User: My target is an ImmA/IrrE family metallo-endopeptidase from a Caldilineaceae bacterium, possibly just one domain of it.

Target sequence: MPKSLRLSTEDSTVHARMRAVLSSIQQEFDFSTFTWPGFVDWLSQRQGKQVLLVPIPTESSSLFGGWISTAAAEFIFFDKGTLPMHQIHIQLHEIAHMLCGHSTFHADQEHMSQSQEEIMALAASAMRMRHVAESETEQEAEILTALIQSAIFSHGRQEALTRFDFQNHDEEVLVYMMELG

Starting 69-residue minibinder: SLRRLERAAKRLLRRLKRKIEELEPEWRRAVREKGADSEEAKALAEELNDYYYIYYKVHIVLVNIEAAL

In silico complex, binder last:
């Protein structure tokens, strides 16, 4: 039986910060009754402008997501051509950057039409900016994404654990830890 | 030890990422050529969904391990 988990102040500072971010969110939003419209509404109120989840076509070479802030809206771009579970992850990853207060590209959209072409140009810029993100901001976003996913998703494909080829004792311990919660 | 489990979780995440990266283009091709409802595309989607599920579960475990270190 593993020993009880304990926080280390030096090695877990980023984890403590991201748990604090989640705790702050949970004071304002109830994940036990999570819906996407409810979450997006809460985000829009928090940001003081509309948050838009914008699917983009797969045929661009960038398969991942992006976040662009404008005066009119926060645009969260995601690849519509990937599977639903991956789309959710992409959306939450970009939202996590926004919740952490990370920097993103700011476009002056007060003077631009929101045509399809302009939306796709913003998407391309957002995806290029993802490739230059700092490793520390990506670590924060990944941790917060995992914490939010844990708060939202209860269960799903439990049988996947029996089908997957876990290759050694350490991996079997990890599976056990997944079941503990 | 927690350090050993941390390393194992990171290795497993890398292995899952590689499986996803290898299989996702095959799924996209099957959808493009035969449709999302084809038997080939559905089988690939099920395998990919297994890998994504396990990936997210291992990621949560890794976060908990690192918090305990």
């Amino acid at each position: 039986m593993p020993k009880s988990l304990r926080l280390s102040t030096e090695d877990s500072t980023v984890h403590a910060r991201m748990r604090a971010v989640l705790s702050s969110i949970q004071q304002e939003f109830d994940f036990s009754t999570f819906t996407w419209p409810g979450f997006v509404d809460w985000l829009s109120q928090r940001q003081g402008k509309q948050v838009l989840l914008v699917p983009i076509p797969t045929e661009s070479s960038s398969l991942f997501g992006g976040w662009i802030s404008t005066a009119a809206a926060e645009f969260i771009f995601f690849d519509k051509g990937t599977l639903p579970m991956h789309q959710i992850h992409i959306q939450l990853h970009e939202i996590a950057h926004m919740l952490c207060g990370h920097s993103t590209f700011h476009a002056d959209q007060e003077h631009m039409s929101q045509s399809q072409e302009e939306i796709m140009a913003l998407a391309a810029s957002a995806m290029r900016m993802r490739h230059v993100a700092e490793s520390e901001t990506e670590q924060e976003a990944e941790i917060l994404t995992a914490l939010i996913q844990s708060a939202i998703f209860s269960h799903g494909r439990q049988e996947a654990l029996t089908r997957f080829d876990f290759q050694n004792h350490d991996e079997e311990v990890l599976v056990y830890m997944m079941e503990l919660g | 030890s927690l350090r050993r489990l941390e390393r194992a979780a990171k290795r497993l995440l890398r292995r899952l990422k590689r499986k996803i990266e290898e299989l996702e283009p095959e799924w996209r091709r099957a959808v493009r050529e035969k449709g999302a409802d084809s038997e080939e595309a559905k089988a690939l989607a099920e395998e990919l969904n297994d890998y994504y599920y396990i990936y997210y579960k291992v990621h949560i475990v890794l976060v908990n391990i690192e918090a305990a270190l």

What is the site like?

Model: The binder's two helices lie across target helices and loops, mostly between residues 143 and 178, with further contacts near H15 and L83. The surface mixes greasy side chains with charged ones. All structures and binding changes here are computational predictions, not observations.

User: Binder D50 forms salt bridges with target R157 and R163 and rests against A160. Does D50R show enhanced affinity?

Model: No, predicted affinity is greatly diminished, and no reliable pose emerges. A positive charge between target arginines probably turns attraction into repulsion.

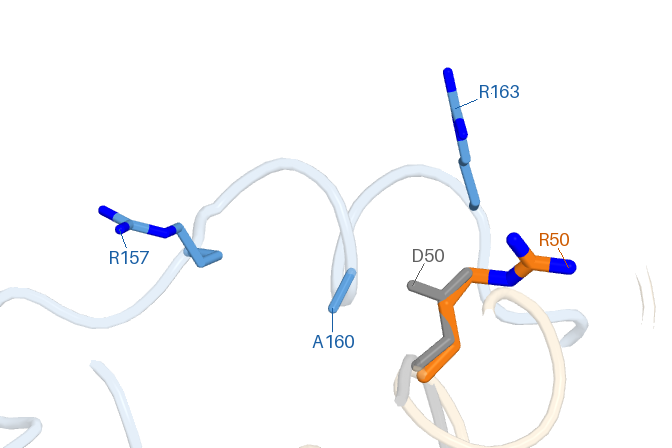
D50R beside target R157, A160 and R163, with the old side chain gray, the new one orange and target residues blue. Here and below, any dashes link polar atoms that lie close in one sampled model; the description keeps to bonds found in a majority of the models.

User: Does D50W, replacing that same salt-bridging aspartate, make the binder stickier?

Model: No, it is predicted to be far less sticky, again without a dependable pose. Tryptophan is neutral, so repulsion cannot explain both results. Each substitution removes the acid and adds bulk, suggesting the spot suits a small, negative side chain.

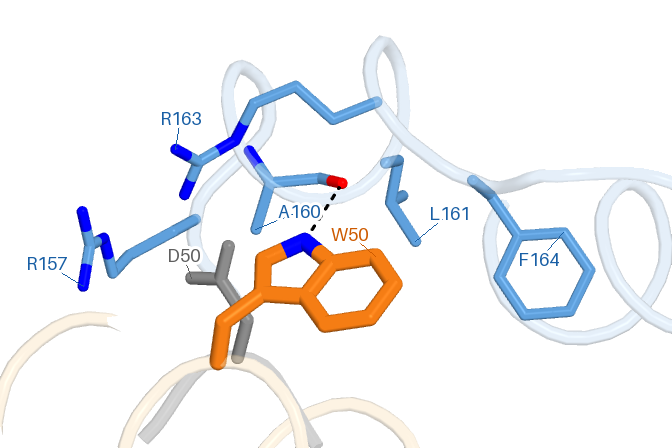
D50W with target R157, A160, L161, R163 and F164.

User: Binder L2 has no lasting contact, Y51 leans on target F164, and K57 on target M178. Would ordering L2Y+Y51S+K57L give me a better binder?

Model: No, a worse one is expected. Binder L57 still meets M178 and Y2 stays free, but S51 loses F164, as does binder K19. Uncovering that aromatic ring is a plausible cause, though the substitutions cannot be judged separately.

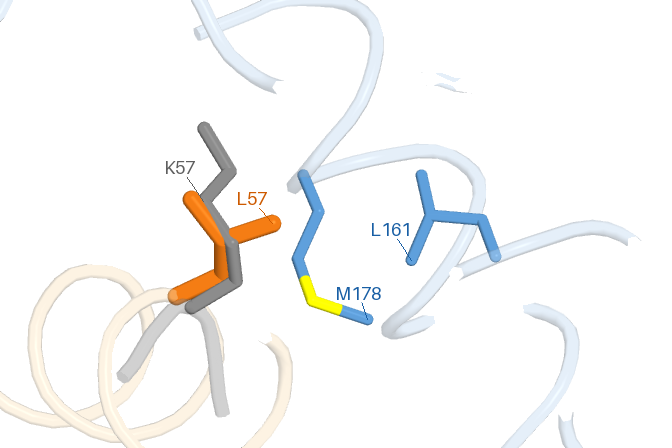
K57L with target L161 and M178.

User: Binder R4 lies against target D170 in a salt bridge. Would R4Q make the binder better?

Model: Probably not; it looks unchanged in the predictions. Glutamine keeps the contact and hydrogen-bonds to D170, so a neutral polar partner seems sufficient. The parent sequence stays.

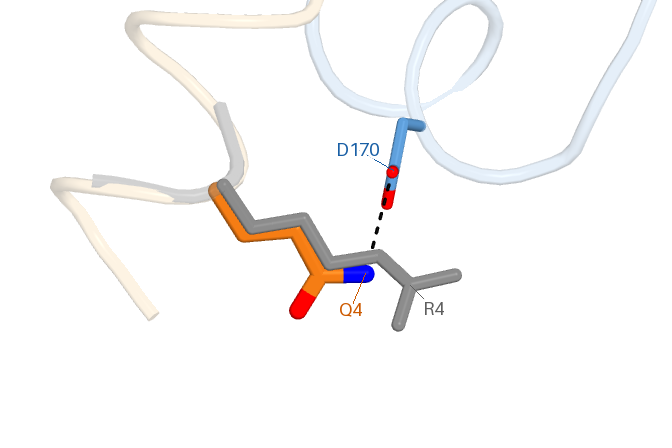
R4Q with target D170.

User: Binder A8 also touches target D170, while R11 has no steady partner. Does R4K+A8L+R11Y enhance affinity?

Model: No, computed affinity drops sharply, and the pose is uncertain. Lysine preserves the charge, so I suspect leucine crowds D170, but this design does not isolate it.

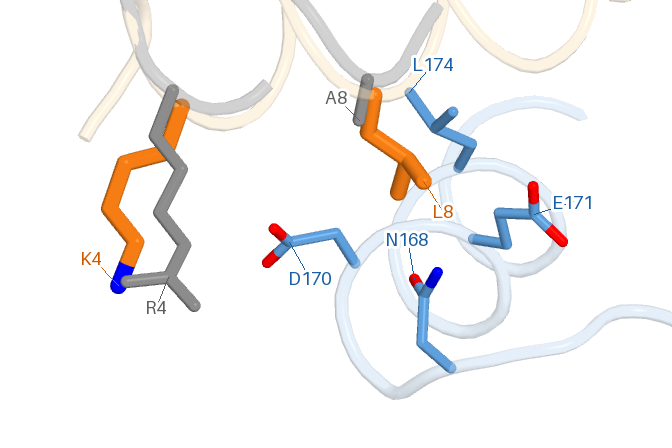
A8L and R4K laid onto the parent sequence's pose, with target N168, D170, E171 and L174.

User: Binder L12 nestles against target F164, F166 and E171. Is L12W stickier?

Model: No, much less sticky by prediction, with no trustworthy placement. The hollow that accommodates leucine is probably too tight for tryptophan's rigid double ring.

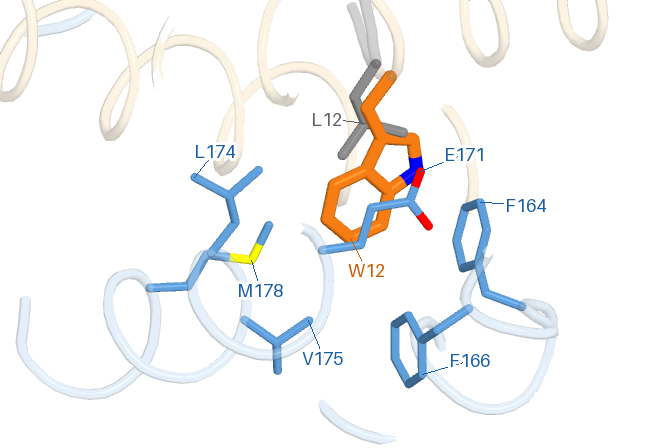
L12W with target F164, F166, E171, L174, V175 and M178.

User: Binder A9 touches target L174; R11 and L69 make no consistent contact. Would ordering A9V+R11G+L69I get me a better binder?

Model: No, it is modelled as worse. The pose shifts: binder V9 meets target V173 instead, binder R4 and L5 leave target D170, and G11 and I69 remain free. Valine may push the helix aside, or glycine may loosen it.

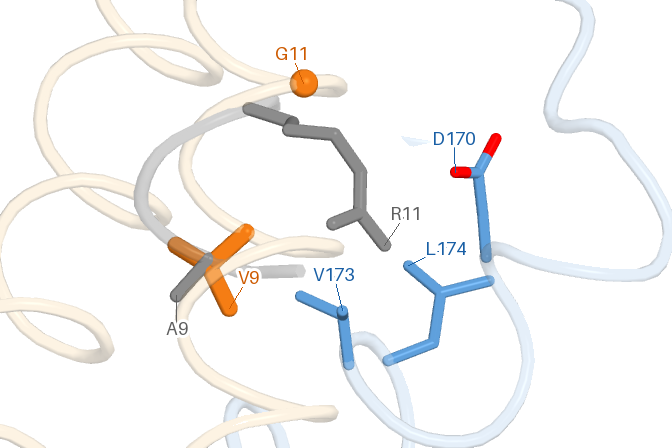
A9V and R11G with target D170, V173 and L174.

User: Binder R3 has no steady partner and A8 touches target D170. Binder R15 contacts target F164, hydrogen-bonds to Q167 and the D165 backbone, and pairs with E171. Would R3Q+A8P+R15F be better?

Model: Probably not; the prediction looks far worse and gives no reliable pose. Proline disrupts helices, and phenylalanine cannot make arginine's polar bonds. Either could be responsible.

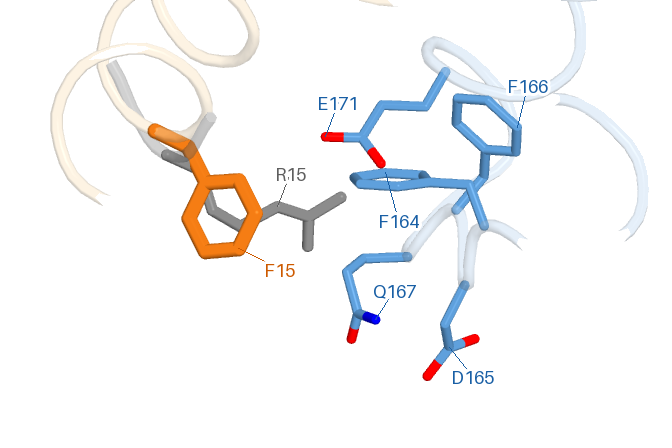
R15F with target F164, D165, F166, Q167 and E171.

User: Binder K10 has no lasting contact, E24 hydrogen-bonds to target T82, and W27 covers target G81, T82 and L83. Does K10R+E24Q+W27Y enhance affinity?

Model: Yes, predicted affinity is enhanced, and this becomes the parent sequence. Binder R10 stays free, Q24 keeps the T82 bond, and Y27 touches only L83, while binder Y52 gains target M85. The smaller ring may let the binder settle differently, but no single substitution can be credited.

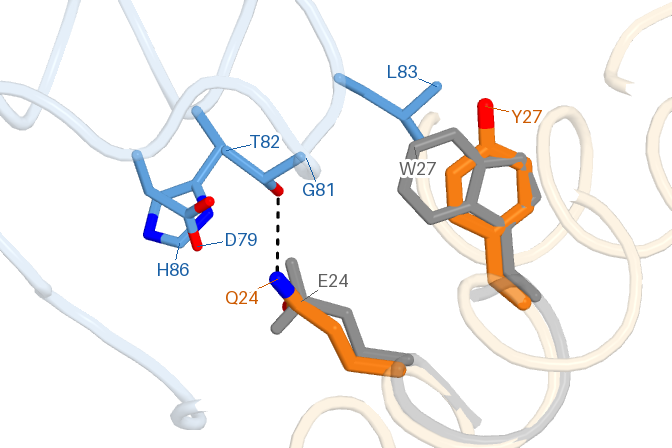
W27Y and E24Q with target D79, G81, T82, L83 and H86.

User: Binder Q24 hydrogen-bonds to target T82. Does reverting it with Q24E make the binder stickier?

Model: Yes, far stickier in the model, so it is carried forward. Glutamate keeps the bond, binder R28 gains packing against target S61 and G81, and the hydrogen bond to target H86 passes from binder Y52 to Y56. A charged acceptor may suit this loop, though the contacts hardly explain so large a gain. The previous improvement evidently came from K10R, W27Y or both.

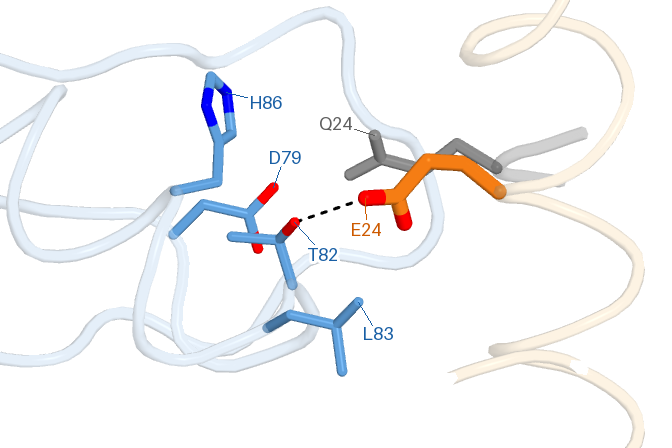
Q24E with target D79, T82, L83 and H86.

User: Binder N64 now only grazes target R19. Would ordering N64Q give me a better binder?

Model: No, an equivalent one is predicted, so the parent sequence stays. The longer amide finds no steady partner, and the marginal contact it replaces probably contributed little.

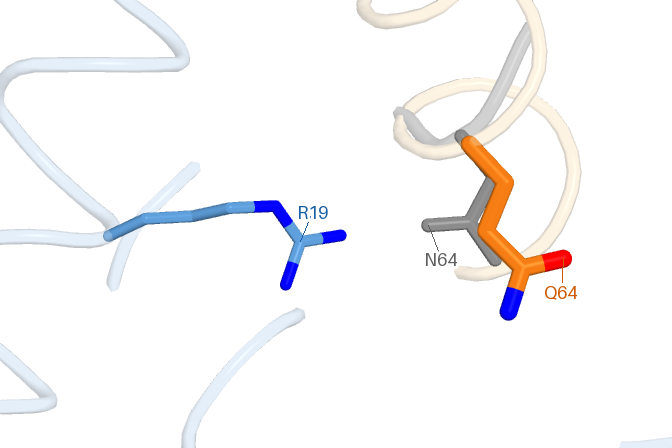
N64Q with target R19.

User: Binder A8 still sits against target D170. Would A8N be an improvement?

Model: Probably not; the modelled result looks much worse. Asparagine does hydrogen-bond to D170, but binder R4, L5 and L12 lose packing with target D170, V173 and F166, respectively. The larger side chain seems to wedge the helix away, costing more than the bond returns.

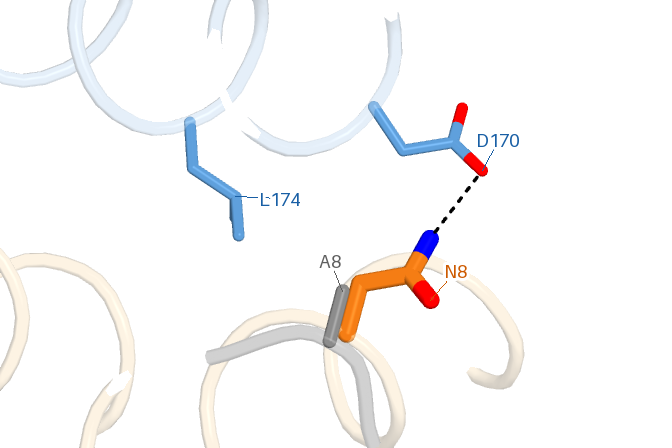
A8N with target D170 and L174.

User: Binder Y27 touches target L83, and A67 touches target H15. Binder R28 pairs with target D79, hydrogen-bonds to the S60 backbone and contacts S61 and G81. Does Y27E+R28Q+A67E enhance affinity?

Model: Yes, computed affinity is enhanced, making this the parent sequence. Binder E67 keeps H15 and adds a salt bridge to target R19 and a hydrogen bond to target T13. Binder E27 has no steady partner, Q28 and E24 move onto target P84, and binder I20 and E21 reach target M85 and L83. The new charge pair or the rearranged loop contacts could each account for the gain.

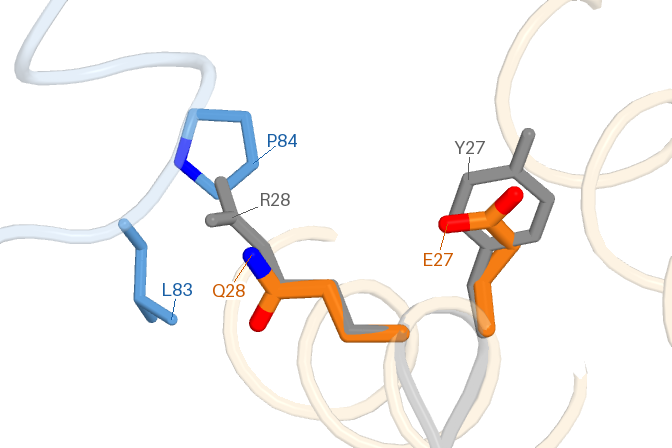
R28Q and Y27E, with the old binder laid onto the new pose, beside target L83 and P84.

User: Binder A8 remains against target D170. Is A8K stickier?

Model: No, it is expected to be far less sticky, with no credible pose. Lysine could in principle pair with aspartate, but as with asparagine, there appears to be too little room.

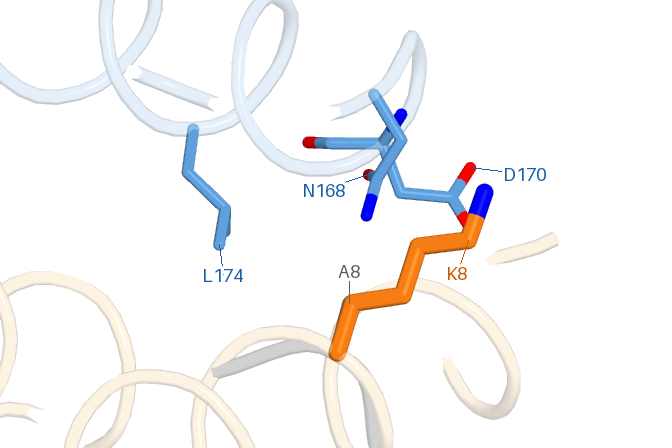
A8K laid onto the parent sequence's pose, with target N168, D170 and L174.

User: Binder L5 touches target V173, L12 meets target F164, F166 and E171, and Y56 lies on target M85, Q149 and F153. Would ordering L5Y+L12R+Y56F give me a better binder?

Model: No, a much worse one is predicted, and its placement is uncertain. Arginine puts length and charge into the greasy spot that also disfavors tryptophan. That makes L12R my main suspect, without clearing the others.

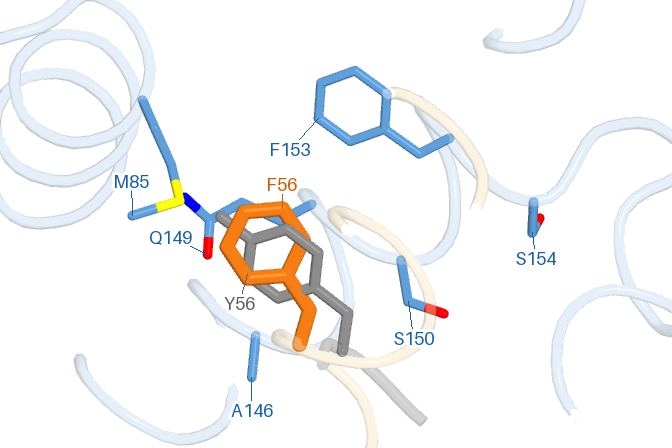
Y56F with target M85, A146, Q149, S150, F153 and S154.

User: Binder R4 pairs with target D170, and E24 lies on target P84 and M85, hydrogen-bonding to the latter's backbone. Binder Y53 contacts target S154, H155, R157 and L161 and hydrogen-bonds to Q158. Would R4K+E24I+Y53W be better?

Model: Probably not; it looks far worse in the model, with no dependable pose. Isoleucine cannot make glutamate's side-chain hydrogen bond, and tryptophan may overfill tyrosine's niche, but their effects are not separable.

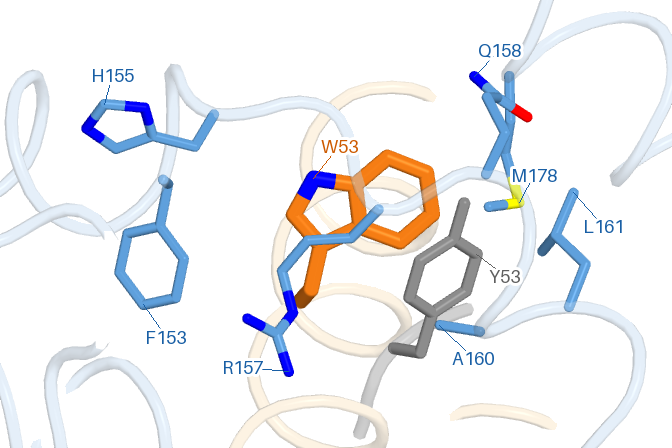
Y53W with target F153, H155, R157, Q158, A160, L161 and M178.

User: Which design is best overall?

Model: The one carrying K10R+W27E+R28Q+A67E relative to the start, with E24 restored. It is predicted to bind far better than the starting design, through a confidently modelled interface.

Its sequence: SLRRLERAARRLLRRLKRKIEELEPEEQRAVREKGADSEEAKALAEELNDYYYIYYKVHIVLVNIEEAL

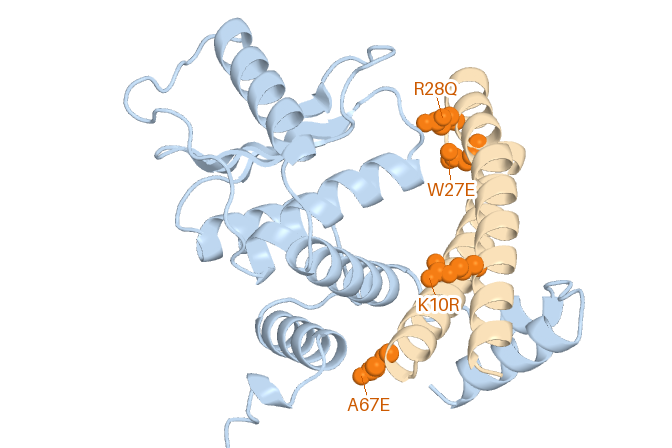
The final complex, with the target pale blue, the binder pale orange and side chains that differ from the start as orange spheres.

User: What does this target want from a binder?

Model: The predictions favor a close-fitting first helix, with alanine at binder position 8 against target D170 and leucine at 12 against target F164 and F166. They favor a small acid at binder 50, between target R157 and R163, and glutamate over glutamine at 24, beside the target's 82–85 loop. Binder 4 accepts arginine or glutamine, and 64 either amide.

Evidence from combined substitutions tentatively supports binder A9, R15 for its polar network, Y51 and Y53 for aromatic packing, and E67 opposite target R19. Binder V58, I60, V61 and I65 supply greasy contacts around target A146, M177 and M178, though they are never varied.

The predictions disfavor added bulk at binder 8, 12 and 50, removing the acid at 50, and probably proline or glycine within the first helix. A new hydrogen bond appears to be a poor trade if it pries apart the surrounding packing.